Residue replacements in a minibinder against a bacterial iron chaperone

The target was an iron chaperone from Bifidobacterium tsurumiense, or possibly one domain of it.

Target sequence: MTENAVDAKLIEEYIAEQPEERQAILRKVHETIDAAIGQYTATMAYGMPTYRGRRNIIHFASQKHLLGIYPGSQAIVQFAEELKPYKTSKGAIQFPFDKPIPYELIGRIAKWGYGQQS

The site spanned strand residues, including Met48, Arg52 and Tyr70, and loop residues, including Tyr46, Arg54, Arg55, Gln63, Lys64, Ser89 and Lys90. The binder, a helical protein of 92 residues, faced it with helices 1 and 4.

Starting binder: SKDEKAIEALEKILKILYSIDSKDFSEEEYKKAYYEVKDIYDNAKELSKELLDLILQVMYYIENALGGKADDDFDDFIEKAEDMYEELKESQ

Predicted structure:
């Protein structure tokens, strides 16, 4: 299956360029989002791994001290109660690398965002 | 074409905006971002008034952030820029 292999390669190349100690976390982020959403195109929008359906659904980025998750403002409003423990902006969620990463929450946010495009 | 130039400008602007949104920028990083946005503005005078106004507002935001006066309008720039980007991509 060449389409999925190409998508995985772009994201794996991004992850391989990140500090080694983060790579396992970032791979699990990718696996979580991949499992949570159906049909998507993997791309490197704005320098970030991006999962695109009809429009961009969600991005992630490895920053110096935090994992950035960018699901768009509607997703942040939708999940506001569960996001209270985390620093957020209107369109971004910050998950510090030195704290547990809530993969299950990330997956639900991605799934919700995917569902909004159909 | 004008649409292709607008898409390129928006991609550059969104990359800068997401970088700012992703971390605390140093003074030097804000200065670099300011001049990158200014270069986009100066080289894209044929773009729509709406897009040029957005780029100018991003420059003002960065300039104010350098003066220690960051405000909450920043997230609106990302949403507006993405909406313009998606509309242009859909018309391609």
């Amino acid at each position: 299956m060449t389409e999925n292999a190409v998508d995985a390669k772009l994201i794996e190349e991004y992850i391989a360029e990140q500090p080694e100690e983060r790579q396992a976390i970032l791979r699990k982020v990718h696996e979580t989002i991949d499992a949570a959403i159906g049909q998507y195109t993997a791309t490197m929008a704005y320098g970030m791994p991006t999962y695109r359906g009809r429009r961009n659904i969600i991005h992630f980025a490895s920053q110096k001290h935090l994992l950035g998750i960018y699901p768009g403002s509607q997703a942040i409003v939708q999940f506001a109660e569960e996001l209270k423990p985390y620093k957020t902006s209107k369109g971004a969620i910050q998950f510090p690398f030195d704290k547990p990463i809530p993969y299950e929450l990330i997956g639900r946010i991605a799934k919700w965002g995917y569902g909004q495009q159909s | 074409s004008k649409d292709e130039k607008a898409i390129e400008a928006l991609e550059k602007i969104l990359k800068i905006l997401y970088s700012i949104d992703s971390k605390d920028f140093s003074e030097e990083e804000y200065k670099k971002a300011y001049y990158e946005v200014k270069d986009i503005y100066d080289n894209a005078k044929e773009l729509s008034k709406e897009l040029l106004d957005l780029i100018l507002q991003v420059m003002y935001y960065i300039e104010n952030a350098l003066g220690g006066k960051a405000d909450d309008d920043f997230d609106d720039f990302i949403e507006k820029a993405e909406d313009m980007y998606e509309e242009l991509k859909e018309s391609q």

All structures and outcomes here came from computation, and none from an assay. Each round was built on and compared with the template, the best design up to then. Replacements were always in the binder.

Round 1. Leu14→Arg in helix 1 came with Glu86→Leu in helix 4. The leucine had rested against target Tyr46, while the glutamate had formed a salt bridge with target Arg52 and touched Arg55. The short version: likely worse binding. The variant could not be placed reliably on the target. Putting a charge against an aromatic ring or removing an arginine's acidic partner could each have been responsible.

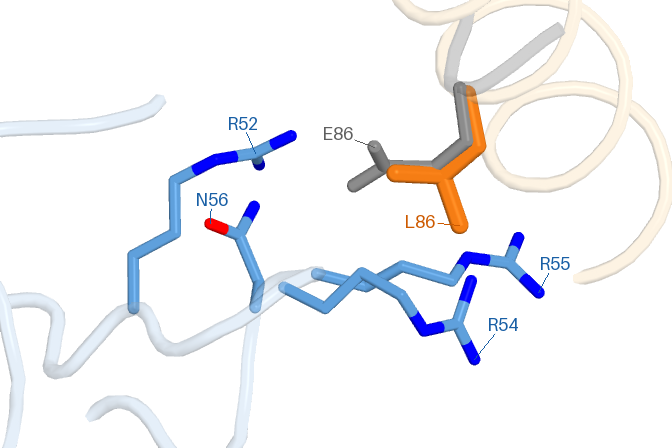
Glu86→Leu near target Arg52, Arg54, Arg55 and Asn56, with the variant laid onto the earlier pose (old side chain gray, new one orange, target residues blue). Only one of the repeated predictions is pictured each time, with dashes for its possible hydrogen bonds; the discussion ignores those that don't recur across predictions.

Round 2. Lys23→Ser changed a loop residue that grazed target Gln63, and Glu79→Trp changed a helix 4 residue salt-bridged to target Lys90. Probably, the pair left the binder holding the target less tightly. No dependable binding geometry emerged. Losing the charge pair was a plausible cause, although neither replacement was tested alone.

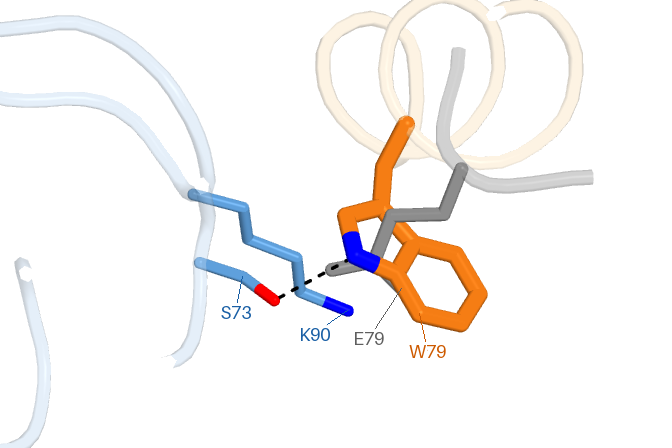
Glu79→Trp with target Ser73 and Lys90.

Round 3. Phe74→Leu altered a helix 4 position with no stable target contact. No effect on affinity was expected, and the template stayed. Leucine also made no lasting contact, though neighbouring binder Asp75 gained a hydrogen bond to target Ser89. One hydrophobic side chain could apparently stand in for another here.

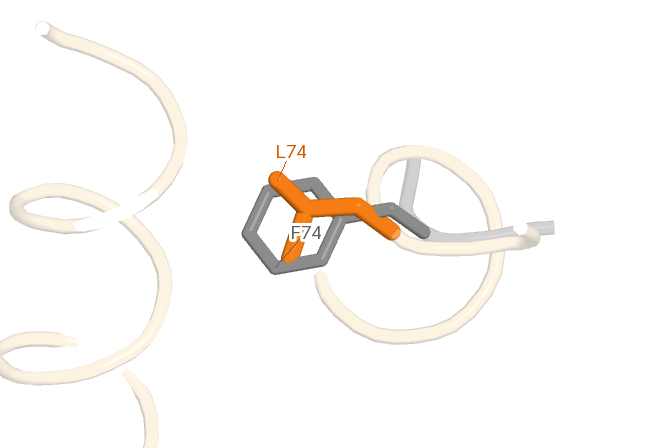
Phe74→Leu, with no target residue close enough to be drawn.

Round 4. Lys23→Asn revisited the loop lysine that brushed target Gln63. This binder was predicted to outbind the template by a wide margin, and took its place. Asn23 hydrogen-bonded to Gln63 and to the backbone of target Lys64, while binder Ser22 gave up its own bond to Gln63. Binder Glu29 gained a salt bridge with Lys64, and binder Glu11 and Tyr85 settled against target Tyr46. A short, neutral amide, able to both donate and accept hydrogen bonds, probably suited this loop better than a long side chain bringing positive charge near Lys64.

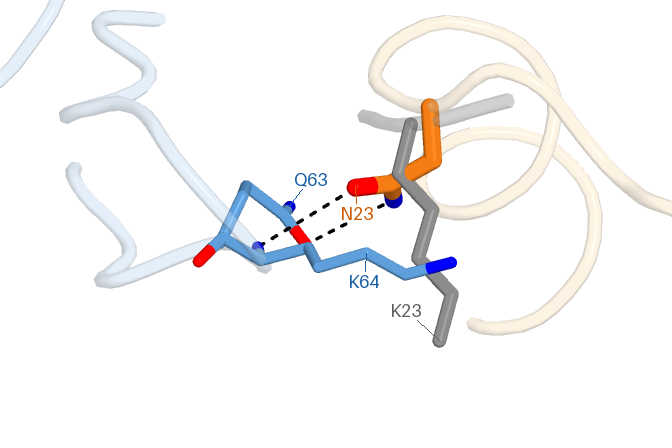
Lys23→Asn with target Gln63 and Lys64.

Round 5. Asp24→Gly was paired with Glu86→Arg. The loop aspartate had lightly touched target Lys64 and Lys87, and the glutamate had engaged target Arg52, Arg55 and the backbone of Asn56. Predicted engagement of the target waned sharply, and the model found no convincing arrangement for the complex. An arginine facing other arginines should be repelled, but a loop loosened by glycine may also have contributed.

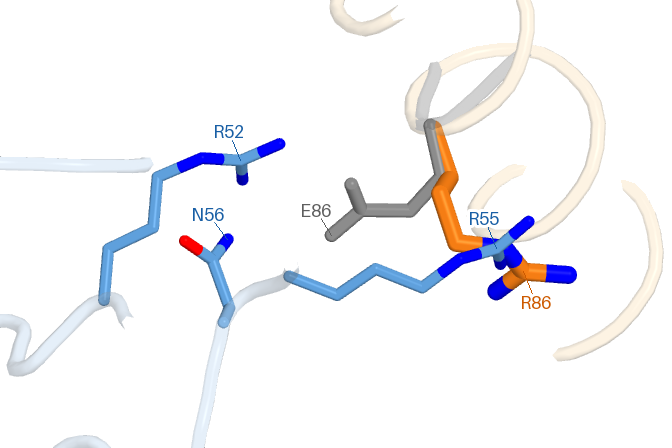
Glu86→Arg near target Arg52, Arg55 and Asn56, with the variant laid onto the earlier pose.

Round 6. Tyr18→Phe removed the hydroxyl from a helix 1 ring that lay against target Tyr46, Met48 and Tyr70. In short, binding was likely better, and this became the template, retaining Asn23. Phenylalanine kept the same partners, and the backbone of binder Asp24 gained a hydrogen bond to target Lys64. The largely nonpolar patch may have preferred a plain ring, since a hydroxyl is costly to bury without a partner.

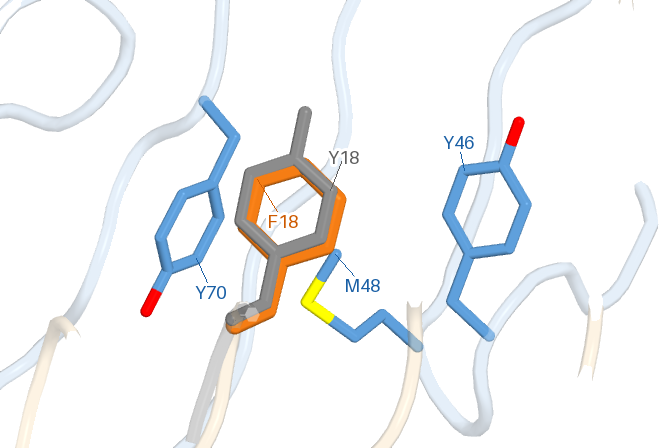
Tyr18→Phe with target Tyr46, Met48 and Tyr70.

Round 7. Ser22→Gly, at the end of helix 1, removed a side chain that touched target Gln63 and hydrogen-bonded to target Tyr70. The binder probably held the target far less tightly. Glycine only skimmed target Leu66 and Gln94. Binder Glu11 also lost its bond to the Tyr46 backbone, and Asn23 no longer nestled against Lys64. The serine hydroxyl seemed to help hold the neighbouring contacts in register.

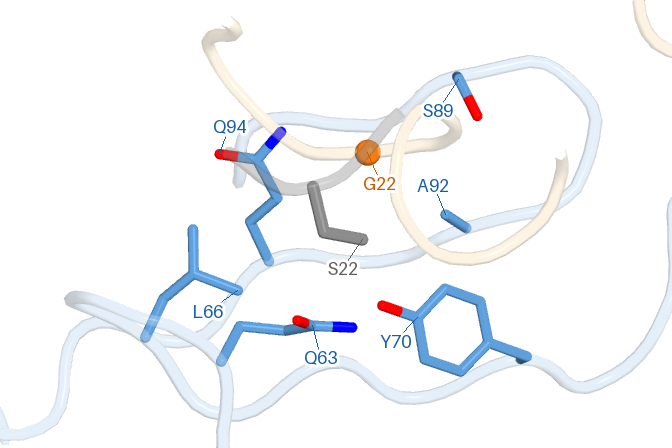
Ser22→Gly with target Gln63, Leu66, Tyr70, Ser89, Ala92 and Gln94.

Round 8. Leu14→Gly was combined with Ser22→Gly, removing the side chains that met target Tyr46 and target Gln63 and Tyr70, respectively. The expected effect on affinity was detrimental. Gly14 scarcely reached Tyr46, Gly22 again skimmed Leu66 and Gln94, and binder Glu11 shifted its packing from Tyr46 to Ala45. The contacts did not explain why the pair cost less than Ser22→Gly alone.

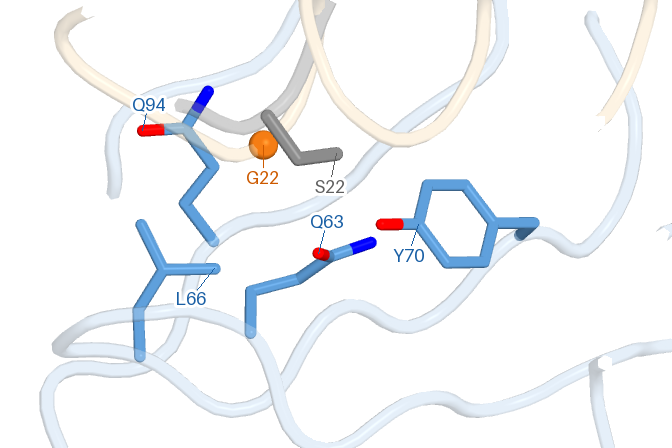
Ser22→Gly with target Gln63, Leu66, Tyr70 and Gln94.

Round 9. Asn23→His came with Asp75→Asn. The loop asparagine had bonded to target Gln63 and the Lys64 backbone, and the helix 4 aspartate had lain against target Lys90 and bonded to its backbone. This binder was predicted to underperform the template badly. His23 made only a glancing contact with target Gln94, and Asn75 still touched Lys90 but without the hydrogen bond. Binder Ser22 regained its bond to Gln63, while Glu11 came off Tyr46 and Asp24 lost its bond to Lys64. A ring may have fitted poorly where the small amide had sat, though the loss could not be assigned to either replacement.

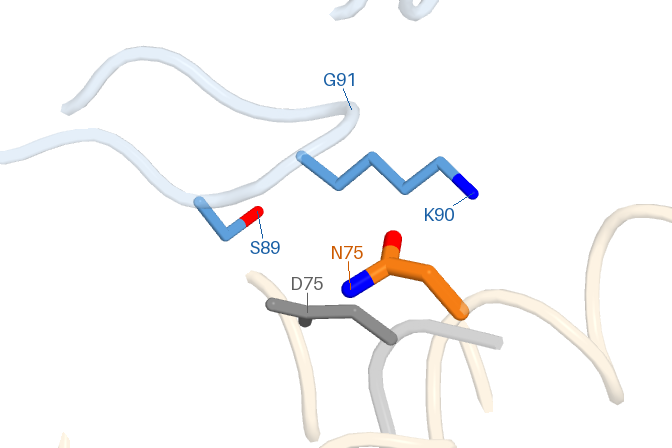
Asp75→Asn with target Ser89, Lys90 and Gly91.

Round 10. Ala81→Val enlarged a helix 4 residue that had no consistent contact with the target. Modelled engagement fell steeply. Valine made no such contact either, so the interface offered no explanation. A β-branched side chain may have strained the helix or crowded the binder's own core.

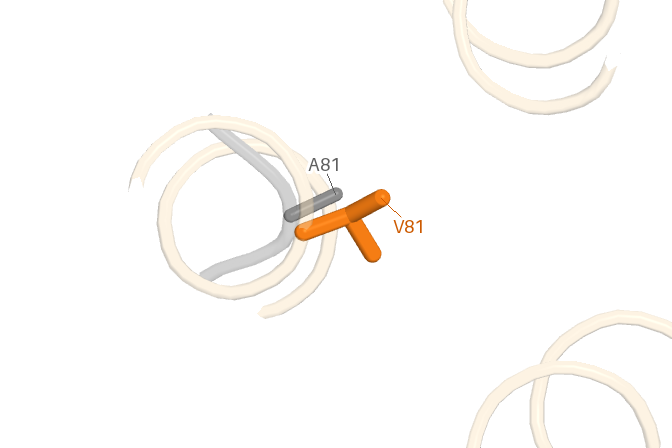
Ala81→Val, with no target residue close enough to be drawn.

Round 11. Glu11→Phe changed a helix 1 residue that leaned on target Tyr46 and hydrogen-bonded to its backbone. The upshot was likely much worse binding, with no trustworthy model of the complex. A phenyl ring cannot replace that hydrogen bond, and its bulk may have been hard to accommodate.

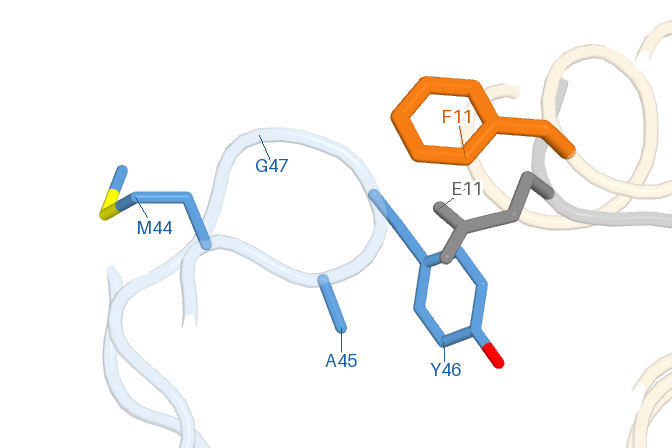
Glu11→Phe with target Met44, Ala45, Tyr46 and Gly47.

Round 12. Lys15→Met was made alongside Asp24→Lys. The helix 1 lysine had lain along target Tyr46 and Gly47, and the aspartate had bonded through its backbone to target Lys64. The pair probably left the binder much more weakly attached. Its position on the target was uncertain. A new positive charge near Lys64 was one suspect, but the methionine could not be excluded.

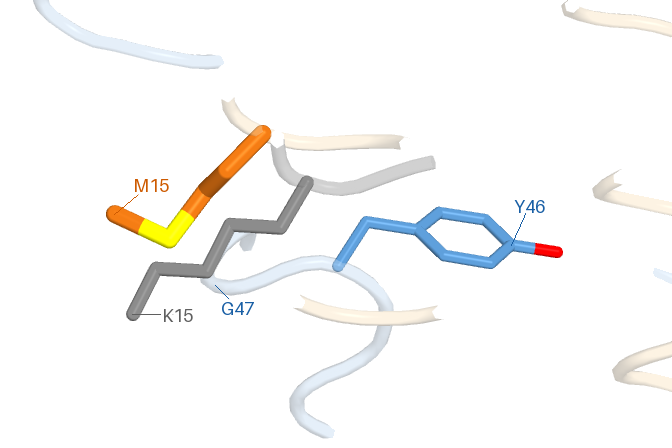
Lys15→Met with target Tyr46 and Gly47.

Round 13. Glu90→Arg reversed a charge near the end of helix 4, where the glutamate formed a salt bridge with target Arg55 in this template. The computed effect on affinity was unfavorable. Arg90 found no persistent partner, consistent with the arginine-rich target loop preferring an acid opposite it.

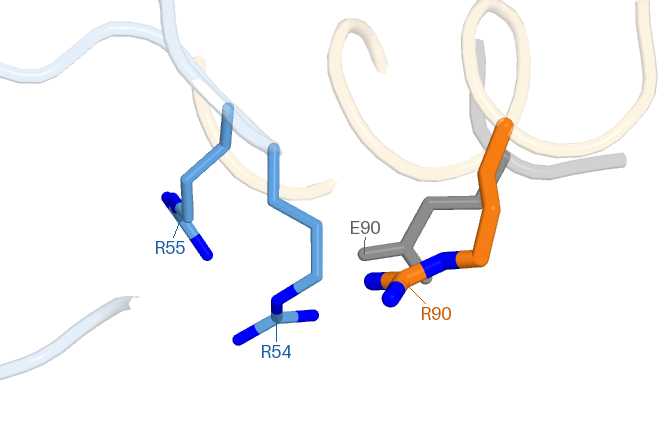
Glu90→Arg with target Arg54 and Arg55.

Round 14. Lys15→Thr and Phe18→Glu both altered helix 1, where the lysine met target Tyr46 and Gly47 and the ring met target Tyr46, Met48 and Tyr70. The variant was predicted to fall far short of the template, and its placement was unreliable. Burying a carboxylate in the nonpolar patch would be costly, and the shorter threonine may have added to the loss.

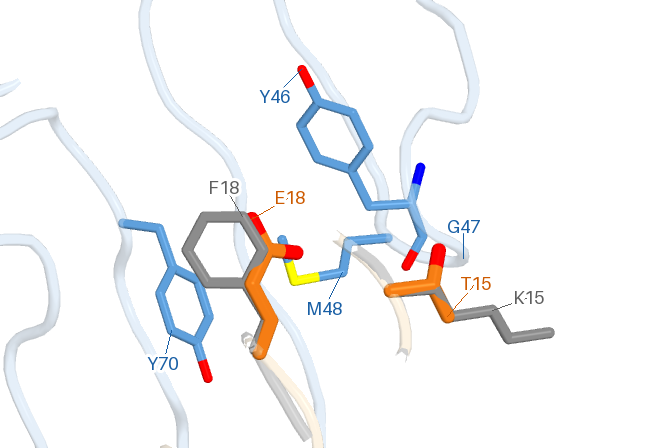
Phe18→Glu and Lys15→Thr near target Tyr46, Gly47, Met48 and Tyr70, with the variant laid onto the earlier pose.

Round 15. Glu86→Asp shortened the acid that bridged to target Arg52, touched Arg55 and bonded to the Asn56 backbone. Predicted engagement weakened greatly. Aspartate held none of these partners steadily. Since the charge was unchanged, the reach supplied by glutamate's extra methylene appeared to matter.

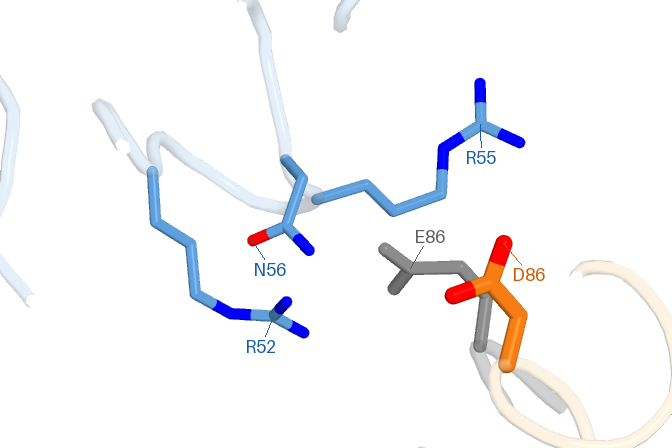
Glu86→Asp with target Arg52, Arg55 and Asn56.

Round 16. Ser22→Trp put a large ring in place of the serine that met target Gln63 and bonded to Tyr70. In brief, binding was likely far worse. Tryptophan lay against target Ser89, Ala92 and Gln94. Binder Asn23 gained a bond to Gln94 and Asp24 a salt bridge with Lys64, but Glu11 left Tyr46 and binder Asp21 lost its bond to Ser89. The ring seemed to have pushed the binder out of register, and the new contacts did not compensate.

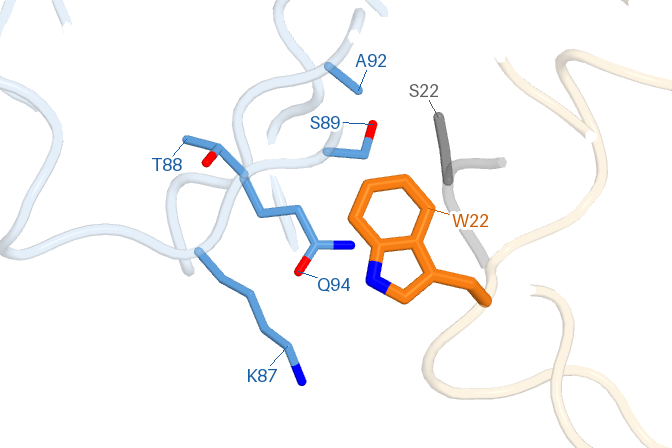
Ser22→Trp with target Lys87, Thr88, Ser89, Ala92 and Gln94, with the old binder laid onto the new pose.

Round 17. Phe25→Gly stripped the side chain from a loop residue that only brushed target Lys64. It probably loosened binding a great deal. Glycine had no regular target contact, binder Asn23 stopped lying against Lys64, and Asp24 lost its backbone bond to that lysine. The phenylalanine may have braced the loop so that its neighbours could reach the target.

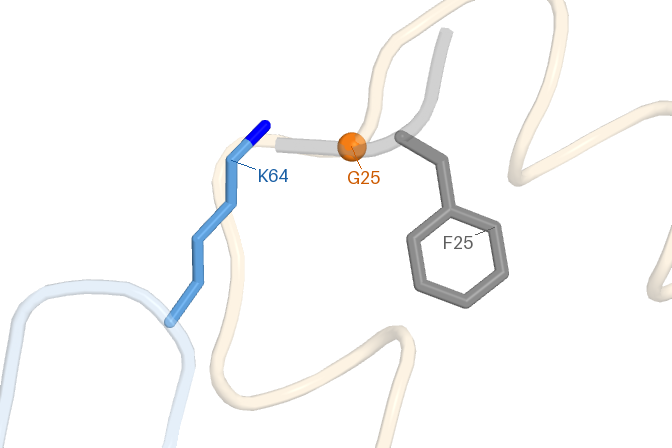
Phe25→Gly with target Lys64.

Round 18. Glu86→Gln and Glu90→Arg replaced the helix 4 acids paired with target Arg52 and Arg55, respectively. The expected effect on affinity was strongly detrimental. Gln86 still touched Arg55 and Asn56, but offered Arg52 a hydrogen bond in place of a salt bridge. Arg90 sat close to the like charge of Arg55, and binder Asp24 lost its bond to Lys64. The loss exceeded that from Glu90→Arg alone, suggesting that position 86 needed charge as well as length.

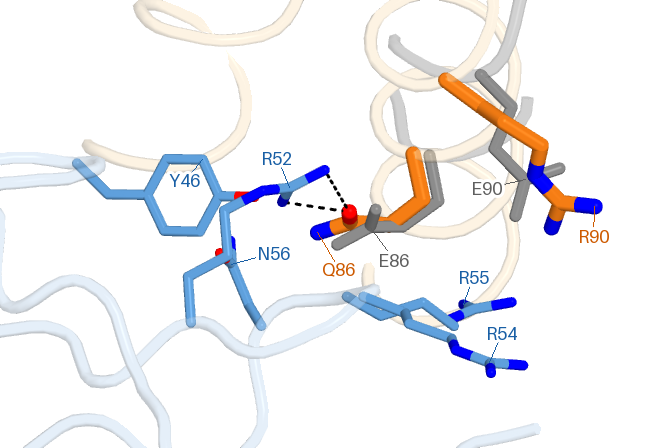
Glu86→Gln and Glu90→Arg with target Tyr46, Arg52, Arg54, Arg55 and Asn56.

Round 19. Glu11→Asp was paired with Asp76→Gly. The glutamate had touched target Tyr46 and bonded to its backbone, and the helix 4 aspartate had formed a salt bridge with target Lys90. This binder was predicted to outbind the template, and replaced it. Asp11 kept the same interactions with Tyr46, Gly76 made no stable contact, and binder Lys89 came to rest against target Arg52. The shorter acid may have held the backbone bond with less flexibility, while binder Glu79 still paired with Lys90. Neither replacement could be credited separately.

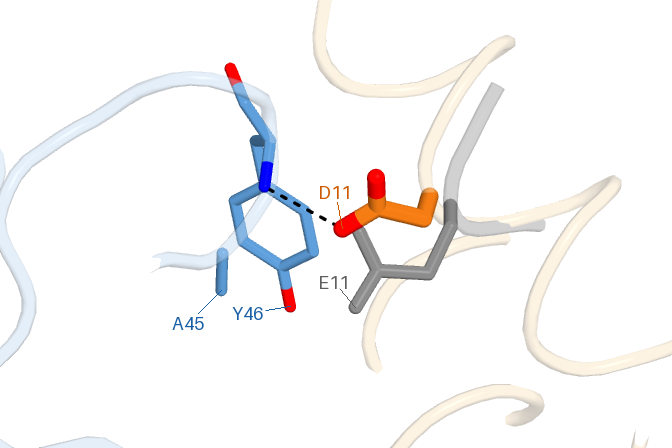
Glu11→Asp with target Ala45 and Tyr46.

That design was the best overall, carrying Glu11→Asp, Tyr18→Phe, Lys23→Asn and Asp76→Gly. It was predicted to bind far better than the starting design, with a confidently modelled interface.

Final binder: SKDEKAIEALDKILKILFSIDSNDFSEEEYKKAYYEVKDIYDNAKELSKELLDLILQVMYYIENALGGKADDDFDGFIEKAEDMYEELKESQ

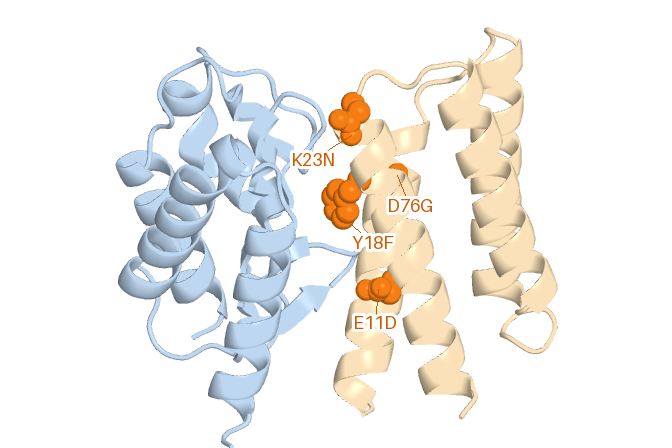
The whole final complex, with the target pale blue, the binder pale orange and side chains that differ from the start as orange spheres.

The predictions favored a binder that covered target Tyr46, Met48 and Tyr70 with a plain aromatic ring at position 18, while Leu14, Lys15 and Tyr85 surrounded Tyr46 and an acid at 11 bonded to its backbone. Next to this they favored small polar side chains: serine at 22 for target Tyr70, and asparagine at 23 for target Gln63 and Lys64, probably supported by binder Phe25. The target's basic residues were best met by acids, above all a full-length glutamate at 86 for Arg52, and another at 90 for Arg54 or Arg55. Binder Glu29 and Glu79 paired with Lys64 and Lys90, whereas the salt bridge from Asp76 appeared dispensable.

The predictions argued against positive charge opposite the arginines, a shortened or neutral side chain at 86, bulky rings at 11 or 22, glycine at 22 or 25, and valine at 81, even though that position lay outside the interface.